# Mutating an antibody Fv against a DUF7683 domain

The target is a DUF7683 domain-containing protein from a Pyrinomonadaceae bacterium: MSNSQITETISATPGVALVERVMTVFDNETERLVTEYPLDSFDLKDFKHQFAVTDDDDPLMYNVYPVAPKDGGFVSKYLNGEVVFDFDKNAYFIECYDAG

The starting Fv, numbered sequentially along each chain: VH: DVQLVESGGGLVQPGGSRKLSCAASGFDDGDDRMHWVRQAPEMGLEWVAYIRQLKGRIYYGDTVKGRFTISRDNPKNTLFLQMTSLRSEDTAMYYCARYDNENRRRGRIFEYWGQGTSVTVSS VL: NIMLTQSPSSLAVSAGERVTMSCKSTQSLFNNFYGRNSQAWYQQKPGQSPKLLIYWASTRYSGVPDRFTGSGSGTDFTLTINSVQPEDLAVYYCHQSFLGNTFGGGTKLEIK

Folding the sequences together gives this model.
Amino acid sequence: MSNSQITETISATPGVALVERVMTVFDNETERLVTEYPLDSFDLKDFKHQFAVTDDDDPLMYNVYPVAPKDGGFVSKYLNGEVVFDFDKNAYFIECYDAG
Amino acid sequence: DVQLVESGGGLVQPGGSRKLSCAASGFDDGDDRMHWVRQAPEMGLEWVAYIRQLKGRIYYGDTVKGRFTISRDNPKNTLFLQMTSLRSEDTAMYYCARYDNENRRRGRIFEYWGQGTSVTVSS
Amino acid sequence: NIMLTQSPSSLAVSAGERVTMSCKSTQSLFNNFYGRNSQAWYQQKPGQSPKLLIYWASTRYSGVPDRFTGSGSGTDFTLTINSVQPEDLAVYYCHQSFLGNTFGGGTKLEIK
């Protein structure tokens, strides 16, 4: 029941492509992807404000945006489960994938 | 070495069903994405679906949504495409293809392709 | 959806000639964080699977001869083959992965 509803609840605004919003985690030494976390409660307006994204540049926030230490508290509100940021070890990014 | 081998194609009637397989080997650790891409005769390439290994997230192209089901058997490292309600426009060569999840340096590109398996939907 | 339009649909040249082909996207493929375009070119020789040639719009994949050059940014991309060889007979596909996966209709290259 709950897991089968995830795709429907991630659905984008009408008139735009369905997308998955995630935070990716990369190891600073190897530069390889460690993991990624869905941003199931992603709010476009709040994320654009936090990351200073303008409508002229990226109206639907499809680009990649680094998560700085100052952004960690904000992003934590949208992560399932507990994620402990370790910016010395990892780099974190807000990314968007086509969901279908 | 990464190796992708598709099988399960053949002739099928409209409205029929068919299950394709892609045997994969040589994958790196981490979260990867396996894709189906198809090519109708004398036509271009069309992305069909993908599935992620670690979290099992699944996505479909608009033309196949509701009719095709992608799945994988992780112990066997095998990707499947279950096709139902087949139409003549589903006639195509079906390729298994893969991003390298460790390819942040290369982006999201189809680095590896299988040889394809042919599906013909004809009365 | 992001659509890609390739032109010309086909062309024929003599070996040794220079060839250019175009890909246009309905929206920008530029990633402002990476400073790169999520655009690639694939080569498909007769009877074969596609093979990656160019990624990030202009970076040659390993083993691709230097006669293949990708260029462009944003919505307009070009593949150039300097001094075409007989083995370059193929269809060339433009691909975007900025959002989802879209292929262009292809440009068929024939060698006279």
């Amino acid at each position: 029941m709950s897991n089968s509803q995830i795709t429907e609840t991630i659905s984008a605004t009408p008139g735009v492509a369905l997308v998955e919003r995630v935070m990716t985690v990369f190891d600073n030494e190897t530069e390889r992807l460690v993991t990624e976390y869905p941003l199931d409660s992603f709010d476009l307006k709040d994320f654009k404000h936090q990351f200073a994204v303008t409508d002229d540049d990226d109206p639907l926030m499809y680009n990649v945006y680094p998560v700085a230490p100052k952004d960690g508290g904000f992003v934590s509100k949208y992560l399932n489960g507990e994620v402990v940021f370790d910016f010395d070890k990892n780099a974190y990014f807000i990314e968007c994938y086509d969901a279908g | 070495d990464v190796q992708l081998v598709e099988s399960g194609g053949g002739l099928v009637q409209p409205g029929g069903s068919r299950k394709l397989s892609c045997a994969a080997s040589g994958f790196d650790d981490g979260d990867d994405r396996m894709h189906w891409v198809r090519q109708a005769p004398e036509m271009g390439l069309e992305w069909v679906a993908y599935i992620r290994q670690l979290k099992g997230r699944i996505y479909y192209g608009d033309t196949v949504k509701g009719r095709f089901t992608i799945s994988r058997d992780n112990p066997k490292n095998t990707l499947f495409l279950q096709m139902t309600s087949l139409r003549s426009e589903d006639t195509a060569m079906y390729y298994c293809a893969r991003y390298d999840n460790e390819n942040r340096r290369r982006g999201r590109i189809f680095e590896y392709w299988g040889q394809g398996t042919s599906v013909t939907v004809s009365s | 959806n992001i659509m890609l339009t390739q032109s010309p649909s086909s062309l024929a040249v003599s070996a040794g000639e220079r060839v250019t082909m175009s890909c246009k996207s309905t929206q920008s493929l530029f990633n402002n964080f990476y400073g790169r375009n999520s655009q690639a070119w694939y080569q498909q020789k007769p009877g074969q699977s596609p093979k990656l040639l160019i990624y990030w719009a202009s970076t040659r994949y390993s083993g691709v001869p230097d006669r293949f050059t990708g260029s462009g940014s944003g919505t307009d991309f070009t593949l150039t083959i300097n001094s075409v060889q007989p083995e370059d007979l193929a269809v060339y596909y433009c691909h975007q992965s900025f959002l989802g996966n879209t292929f262009g209709g292809g440009t068929k290259l024939e060698i006279k």

Every structure here is predicted, and every binding outcome is computed from those structures rather than measured.

## VL L99V

VL L99, in CDR-L3, rests against target V19, Y62 and C96 through D98. Shortening it to valine is expected to lower affinity. The variant has no reliable docked structure, but valine plausibly lacks the reach to fill this partly hydrophobic site.

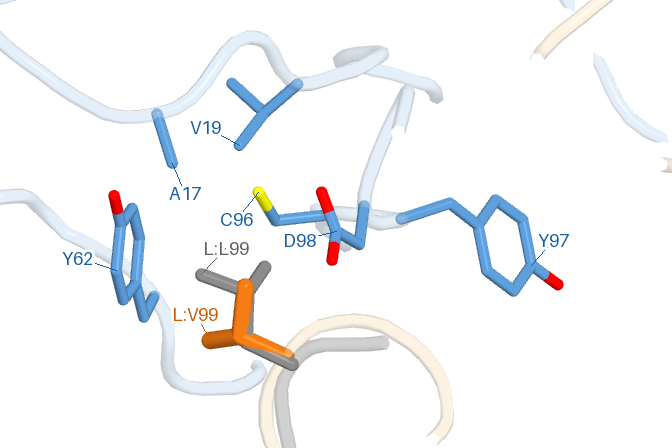
VL L99V near target V19, Y62 and Y97, with the old side chain gray, the new one orange and target residues blue. Dashes in these pictures mark polar contacts in a single prediction; the text counts only contacts that most of the models share.

## VH K55R and VL N31D

VH K55 hydrogen-bonds to the backbone of target E36, while VL N31 grazes target N63 and V64. Given K55R and N31D, the binder is predicted to bind far worse. No dependable pose emerges. Adding an aspartate against an acidic target is a possible cause, though this pair cannot establish it.

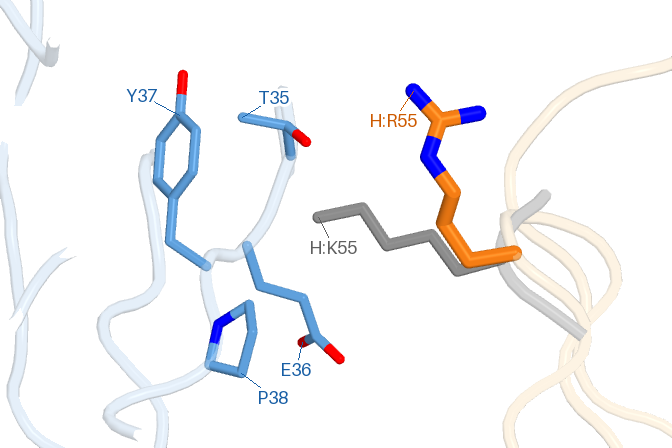
VH K55R near target E36 and P38, with the variant laid onto the earlier design's pose.

## VH Y50F

VH Y50, in CDR-H2, lightly touches target Y97 and D98. In the predictions, the Y50F variant performs on par with the parent sequence. The phenylalanine makes no lasting contact, suggesting that the hydroxyl contributes little. The parent stays.

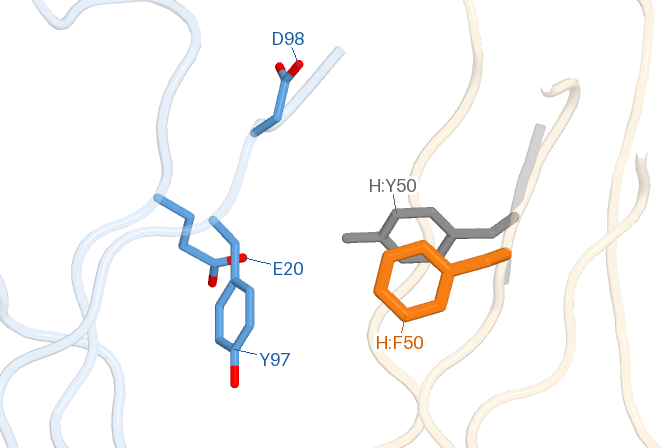
VH Y50F beside target E20, Y97 and D98.

## VL F30Y and N32D

In CDR-L1, F30 brushes target N63, and N32 lies against it with a backbone hydrogen bond. F30Y with N32D is expected to leave affinity intact. The Fv docks differently, however: Y30 meets target G15, and D32 hydrogen-bonds to G15, A17 and Y62. The new arrangement offers no predicted advantage and is not kept.

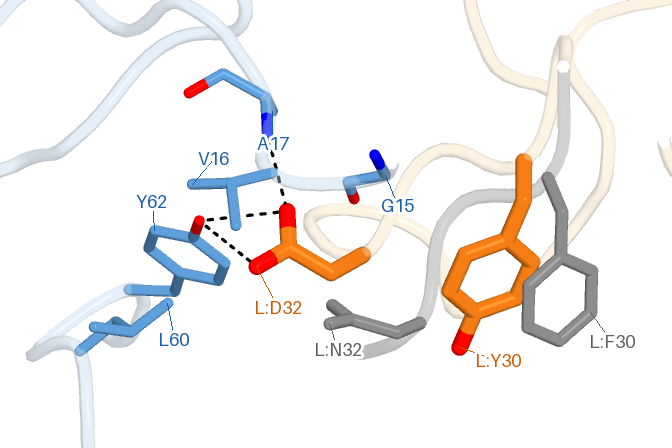
VL N32D and F30Y near target G15, A17 and Y62, with the old binder laid onto the new pose.

## VL N31K

VL N31 only skims target N63 and V64. With lysine here, the binder is predicted to bind better. K31 settles against V64, and its loop neighbors adjust: F30 gains a backbone hydrogen bond to target N63, F33 trades target F93 for Y65, and Y34 picks up F93. The longer side chain probably helps seat the loop, and its charge may suit the acidic target. N31K joins the parent sequence.

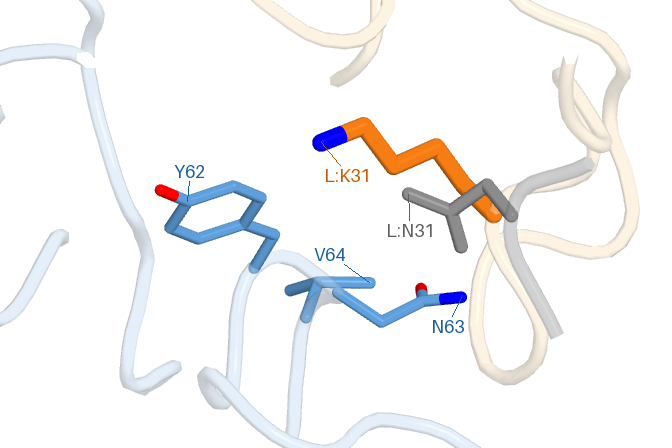
VL N31K beside target Y62, N63 and V64.

## VL F33R

VL F33 lies against target Y65 and P66. The F33R variant is predicted to perform far worse than the parent sequence. It cannot be placed with confidence. A flexible, charged side chain is presumably a poor substitute for a ring on this nonpolar patch.

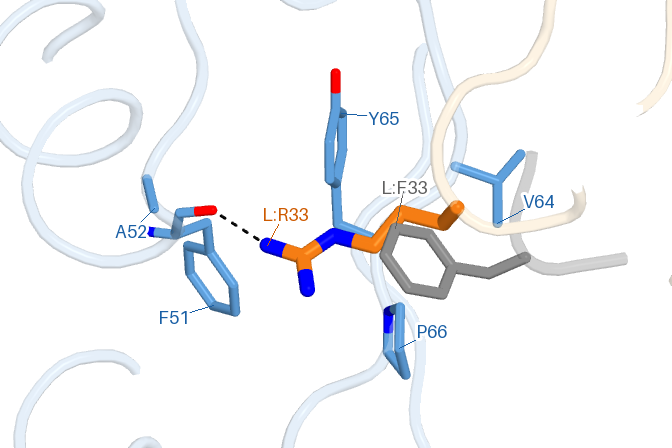
VL F33R near target V64, Y65 and P66.

## VH R52H and VL K31F

VH R52 forms a salt bridge with target E36 and touches Y97, while VL K31 contacts target V64. Together, R52H and K31F are expected to leave affinity about the same. H52 loses the bridge, F31 keeps the V64 contact, and smaller gains and losses appear elsewhere. Reach may matter more than charge at VL 31, although the mutations could offset each other. Neither is kept.

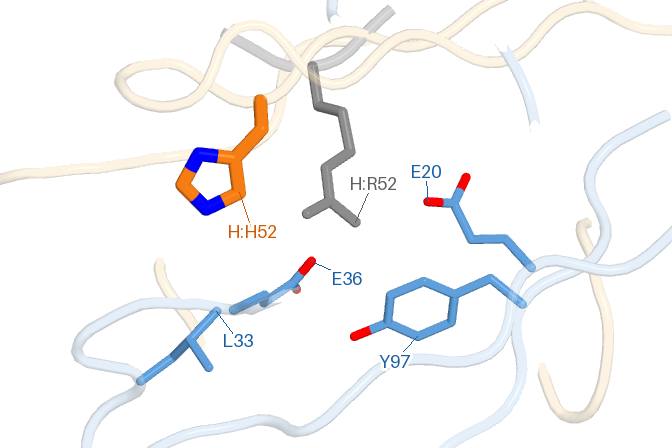
VH R52H near target L33, E36 and Y97.

## VH R52N and VL F98H

VH R52 pairs with target E36, and VL F98 sits against target Y62 and N63. Given R52N and F98H, the binder is predicted to bind much worse. There is no trustworthy pose to inspect. Since the previous variant tolerates losing R52, suspicion leans toward the smaller, more polar ring at VL 98, but asparagine could also be responsible.

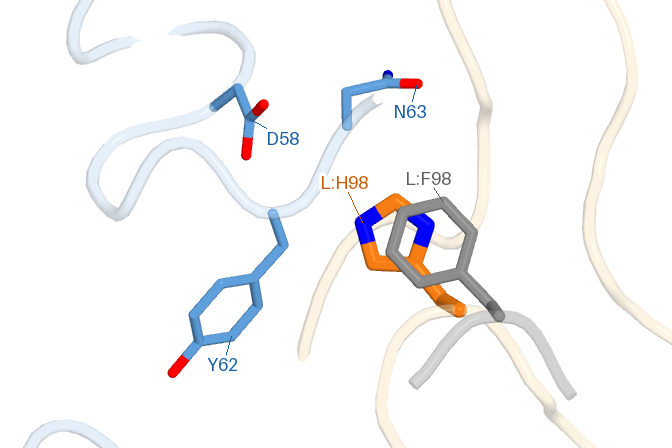
VL F98H beside target D58, Y62 and N63.

## VH K55R

In the current parent, VH K55 makes only glancing contact with target E36 and P38. The K55R variant is predicted to perform on par with the parent sequence. R55 hydrogen-bonds to the E36 backbone without evident benefit and is not kept. This points to VL N31D as the likelier problem in the earlier pair.

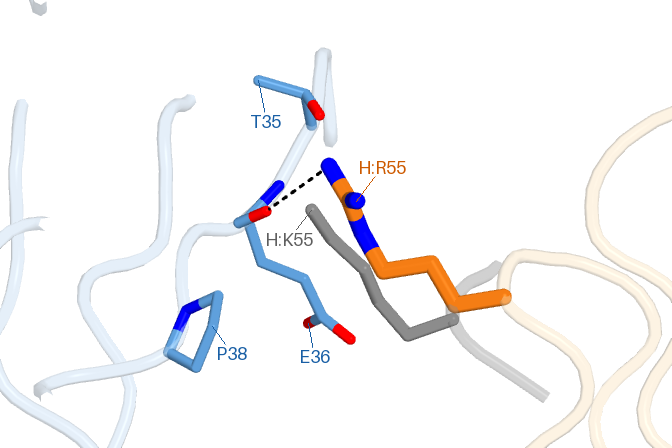
VH K55R beside target T35, E36 and P38.

## VH K55W and VL Y34S

VH K55 is peripheral, whereas VL Y34 contacts target V64, F93 and E95 and hydrogen-bonds to E95. K55W with Y34S is expected to lower affinity sharply. The pose shifts, W55 leans on target P38, and S34 holds no stable contact. Losing the tyrosine's broad surface is a likely cause, though the bulky tryptophan may contribute.

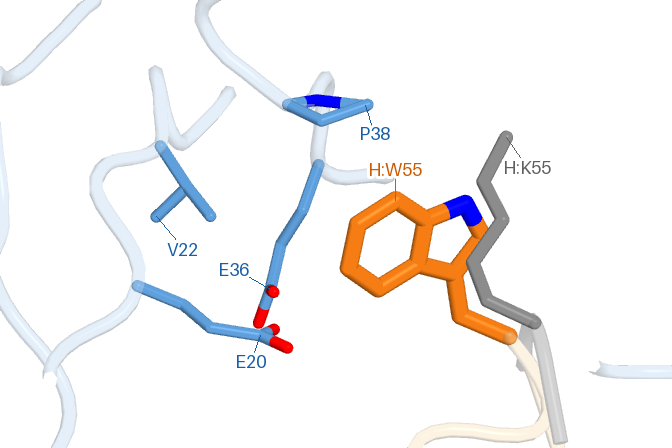
VH K55W near target E36 and P38.

## VH Y59L and R106G

VH Y59 hydrogen-bonds to target E20 and lies against D98 and A99, while VH R106 just reaches target F26. With Y59L and R106G, the binder is predicted to bind better. L59 keeps only the D98 and A99 contacts, and G106 makes none consistently. The contacts do not explain the gain, though glycine might let CDR-H3 settle more comfortably. Both mutations carry forward.

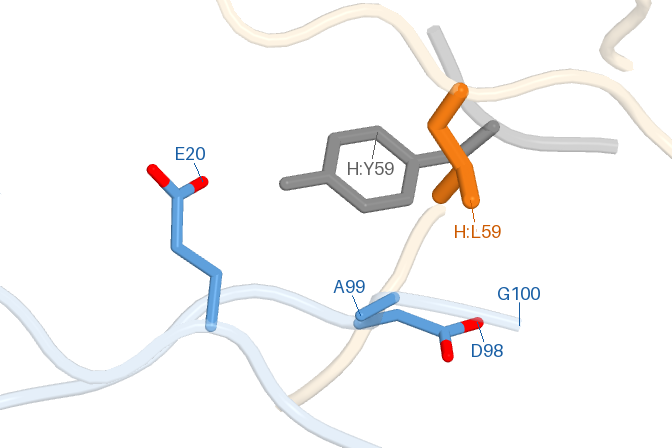
VH Y59L beside target E20, D98 and A99.

## VL F33W and G100N

VL F33 covers target V64, Y65 and P66, and VL G100 scarcely meets target D98. This variant's predicted binding matches that of the parent sequence. W33 covers the same patch, consistent with a preference for aromatic rings. N100 hydrogen-bonds to D98, but neighboring L99 exchanges its Y97 and D98 packing for a backbone hydrogen bond. Neither mutation is kept.

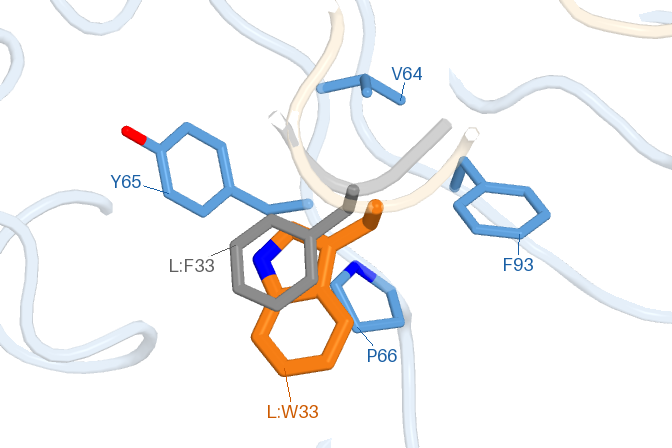
VL F33W beside target V64, Y65, P66 and F93.

## VH R105M and VL F98W

VH R105 lies across target F26 and F93, and VL F98 contacts target Y62 and N63. R105M with F98W is expected to weaken binding greatly. W98 retains its partners, but M105 leaves the target's aromatic pair, and VH R33 loses its salt bridge to target E36. Arginine's flat, charged tip may suit those rings better than methionine does, though tryptophan could also disturb the fit.

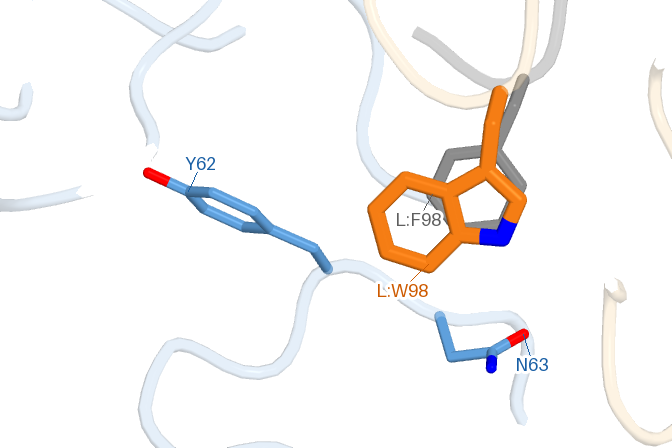
VL F98W beside target Y62 and N63.

## VH L59M and VL Y34N

VH L59 touches target D98 and A99, while VL Y34 now spans target F26, V64, F93 and E95. Given L59M and Y34N, the binder is predicted to bind worse. M59 keeps only A99, N34 disengages, and the shifted pose again breaks the bridge from VH R33 to target E36. As with serine, a small polar residue at VL 34 seems unable to replace the ring.

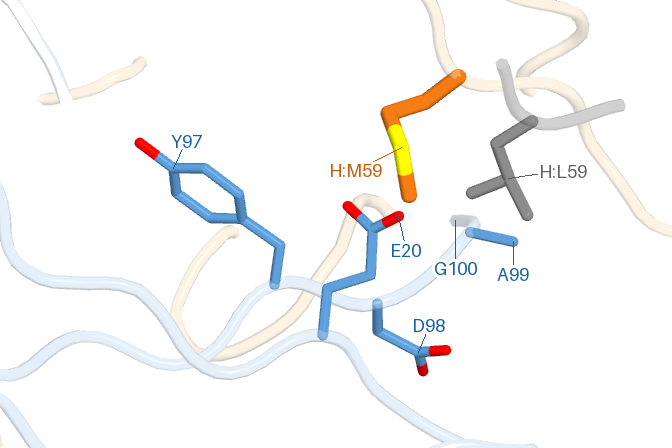
VH L59M near target E20, D98 and A99.

## VH R108A and VL Y34F

Both residues engage target E95, VH R108 through a salt bridge and VL Y34 through a hydrogen bond. R108 also touches target Y97. The double variant is predicted to perform on par with the parent sequence. Both polar links disappear, yet F34 preserves the tyrosine's packing, suggesting that the ring matters more than either bond. The parent is unchanged.

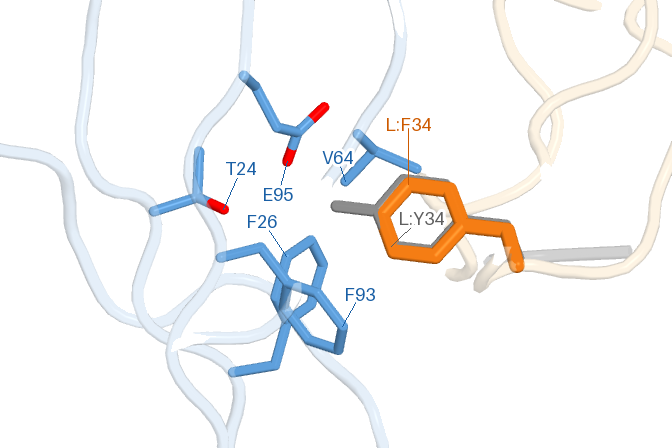
VL Y34F among target F26, V64, F93 and E95.

## VH K55R and VL N32K

VH K55 now has no consistent partner, and VL N32 rests on target N63 with a backbone hydrogen bond. K55R with N32K is expected to raise affinity. R55 grazes target P38 and K32 keeps the backbone bond, so direct contacts explain little. K55R alone was neutral in an earlier parent, hinting that lysine's added charge helps, but N32K is never tested alone. Both are kept.

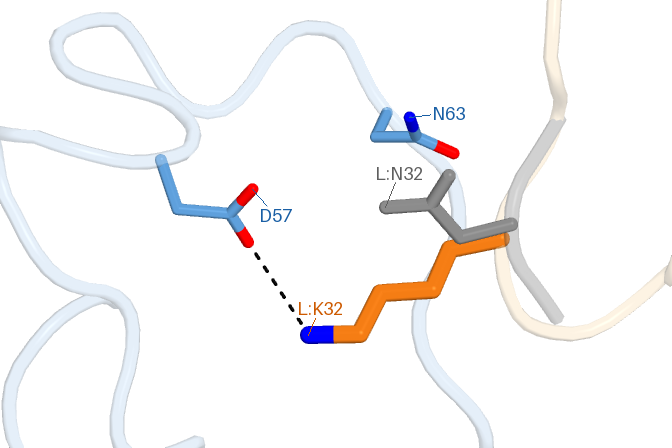
VL N32K near target D57 and N63.

## The resulting design

The best design combines VH K55R, Y59L and R106G with VL N31K and N32K. Its modelled interface is confident, and it is predicted to bind far better than the starting Fv.

Its sequence is: VH: DVQLVESGGGLVQPGGSRKLSCAASGFDDGDDRMHWVRQAPEMGLEWVAYIRQLRGRILYGDTVKGRFTISRDNPKNTLFLQMTSLRSEDTAMYYCARYDNENRRGGRIFEYWGQGTSVTVSS VL: NIMLTQSPSSLAVSAGERVTMSCKSTQSLFKKFYGRNSQAWYQQKPGQSPKLLIYWASTRYSGVPDRFTGSGSGTDFTLTINSVQPEDLAVYYCHQSFLGNTFGGGTKLEIK

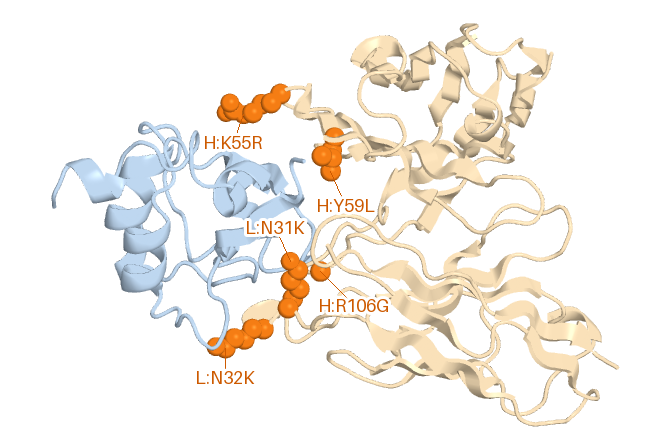
The whole final complex, with the target pale blue, the binder pale orange and side chains that differ from the start as orange spheres.

## What this target wants

The predictions favor large, hydrophobic side chains at the core of the VL interface: an aromatic at 33 over target V64 through P66, tyrosine or phenylalanine at 34 against target F26 and F93, and leucine at 99 near target V19 and Y62. Phenylalanine remains the safest choice at VL 98, as does arginine at VH 105, though both were changed only in pairs.

Around this core, the predictions favor positive charge, including lysines at VL 31 and 32. VH R33, R52 and R57 meet target E20 and E36, and VH R108 meets E95, although the bridges from R52 and R108 each appear dispensable. Leucine at VH 59 and glycine at VH 106 are favored as a pair.

The models argue against shortening VL L99, putting arginine at VL 33 or shrinking VL 34 to a small polar residue, and more tentatively against an acid at VL 31. Extra hydrogen bonds alone bring little predicted gain, so preserving the packing comes first.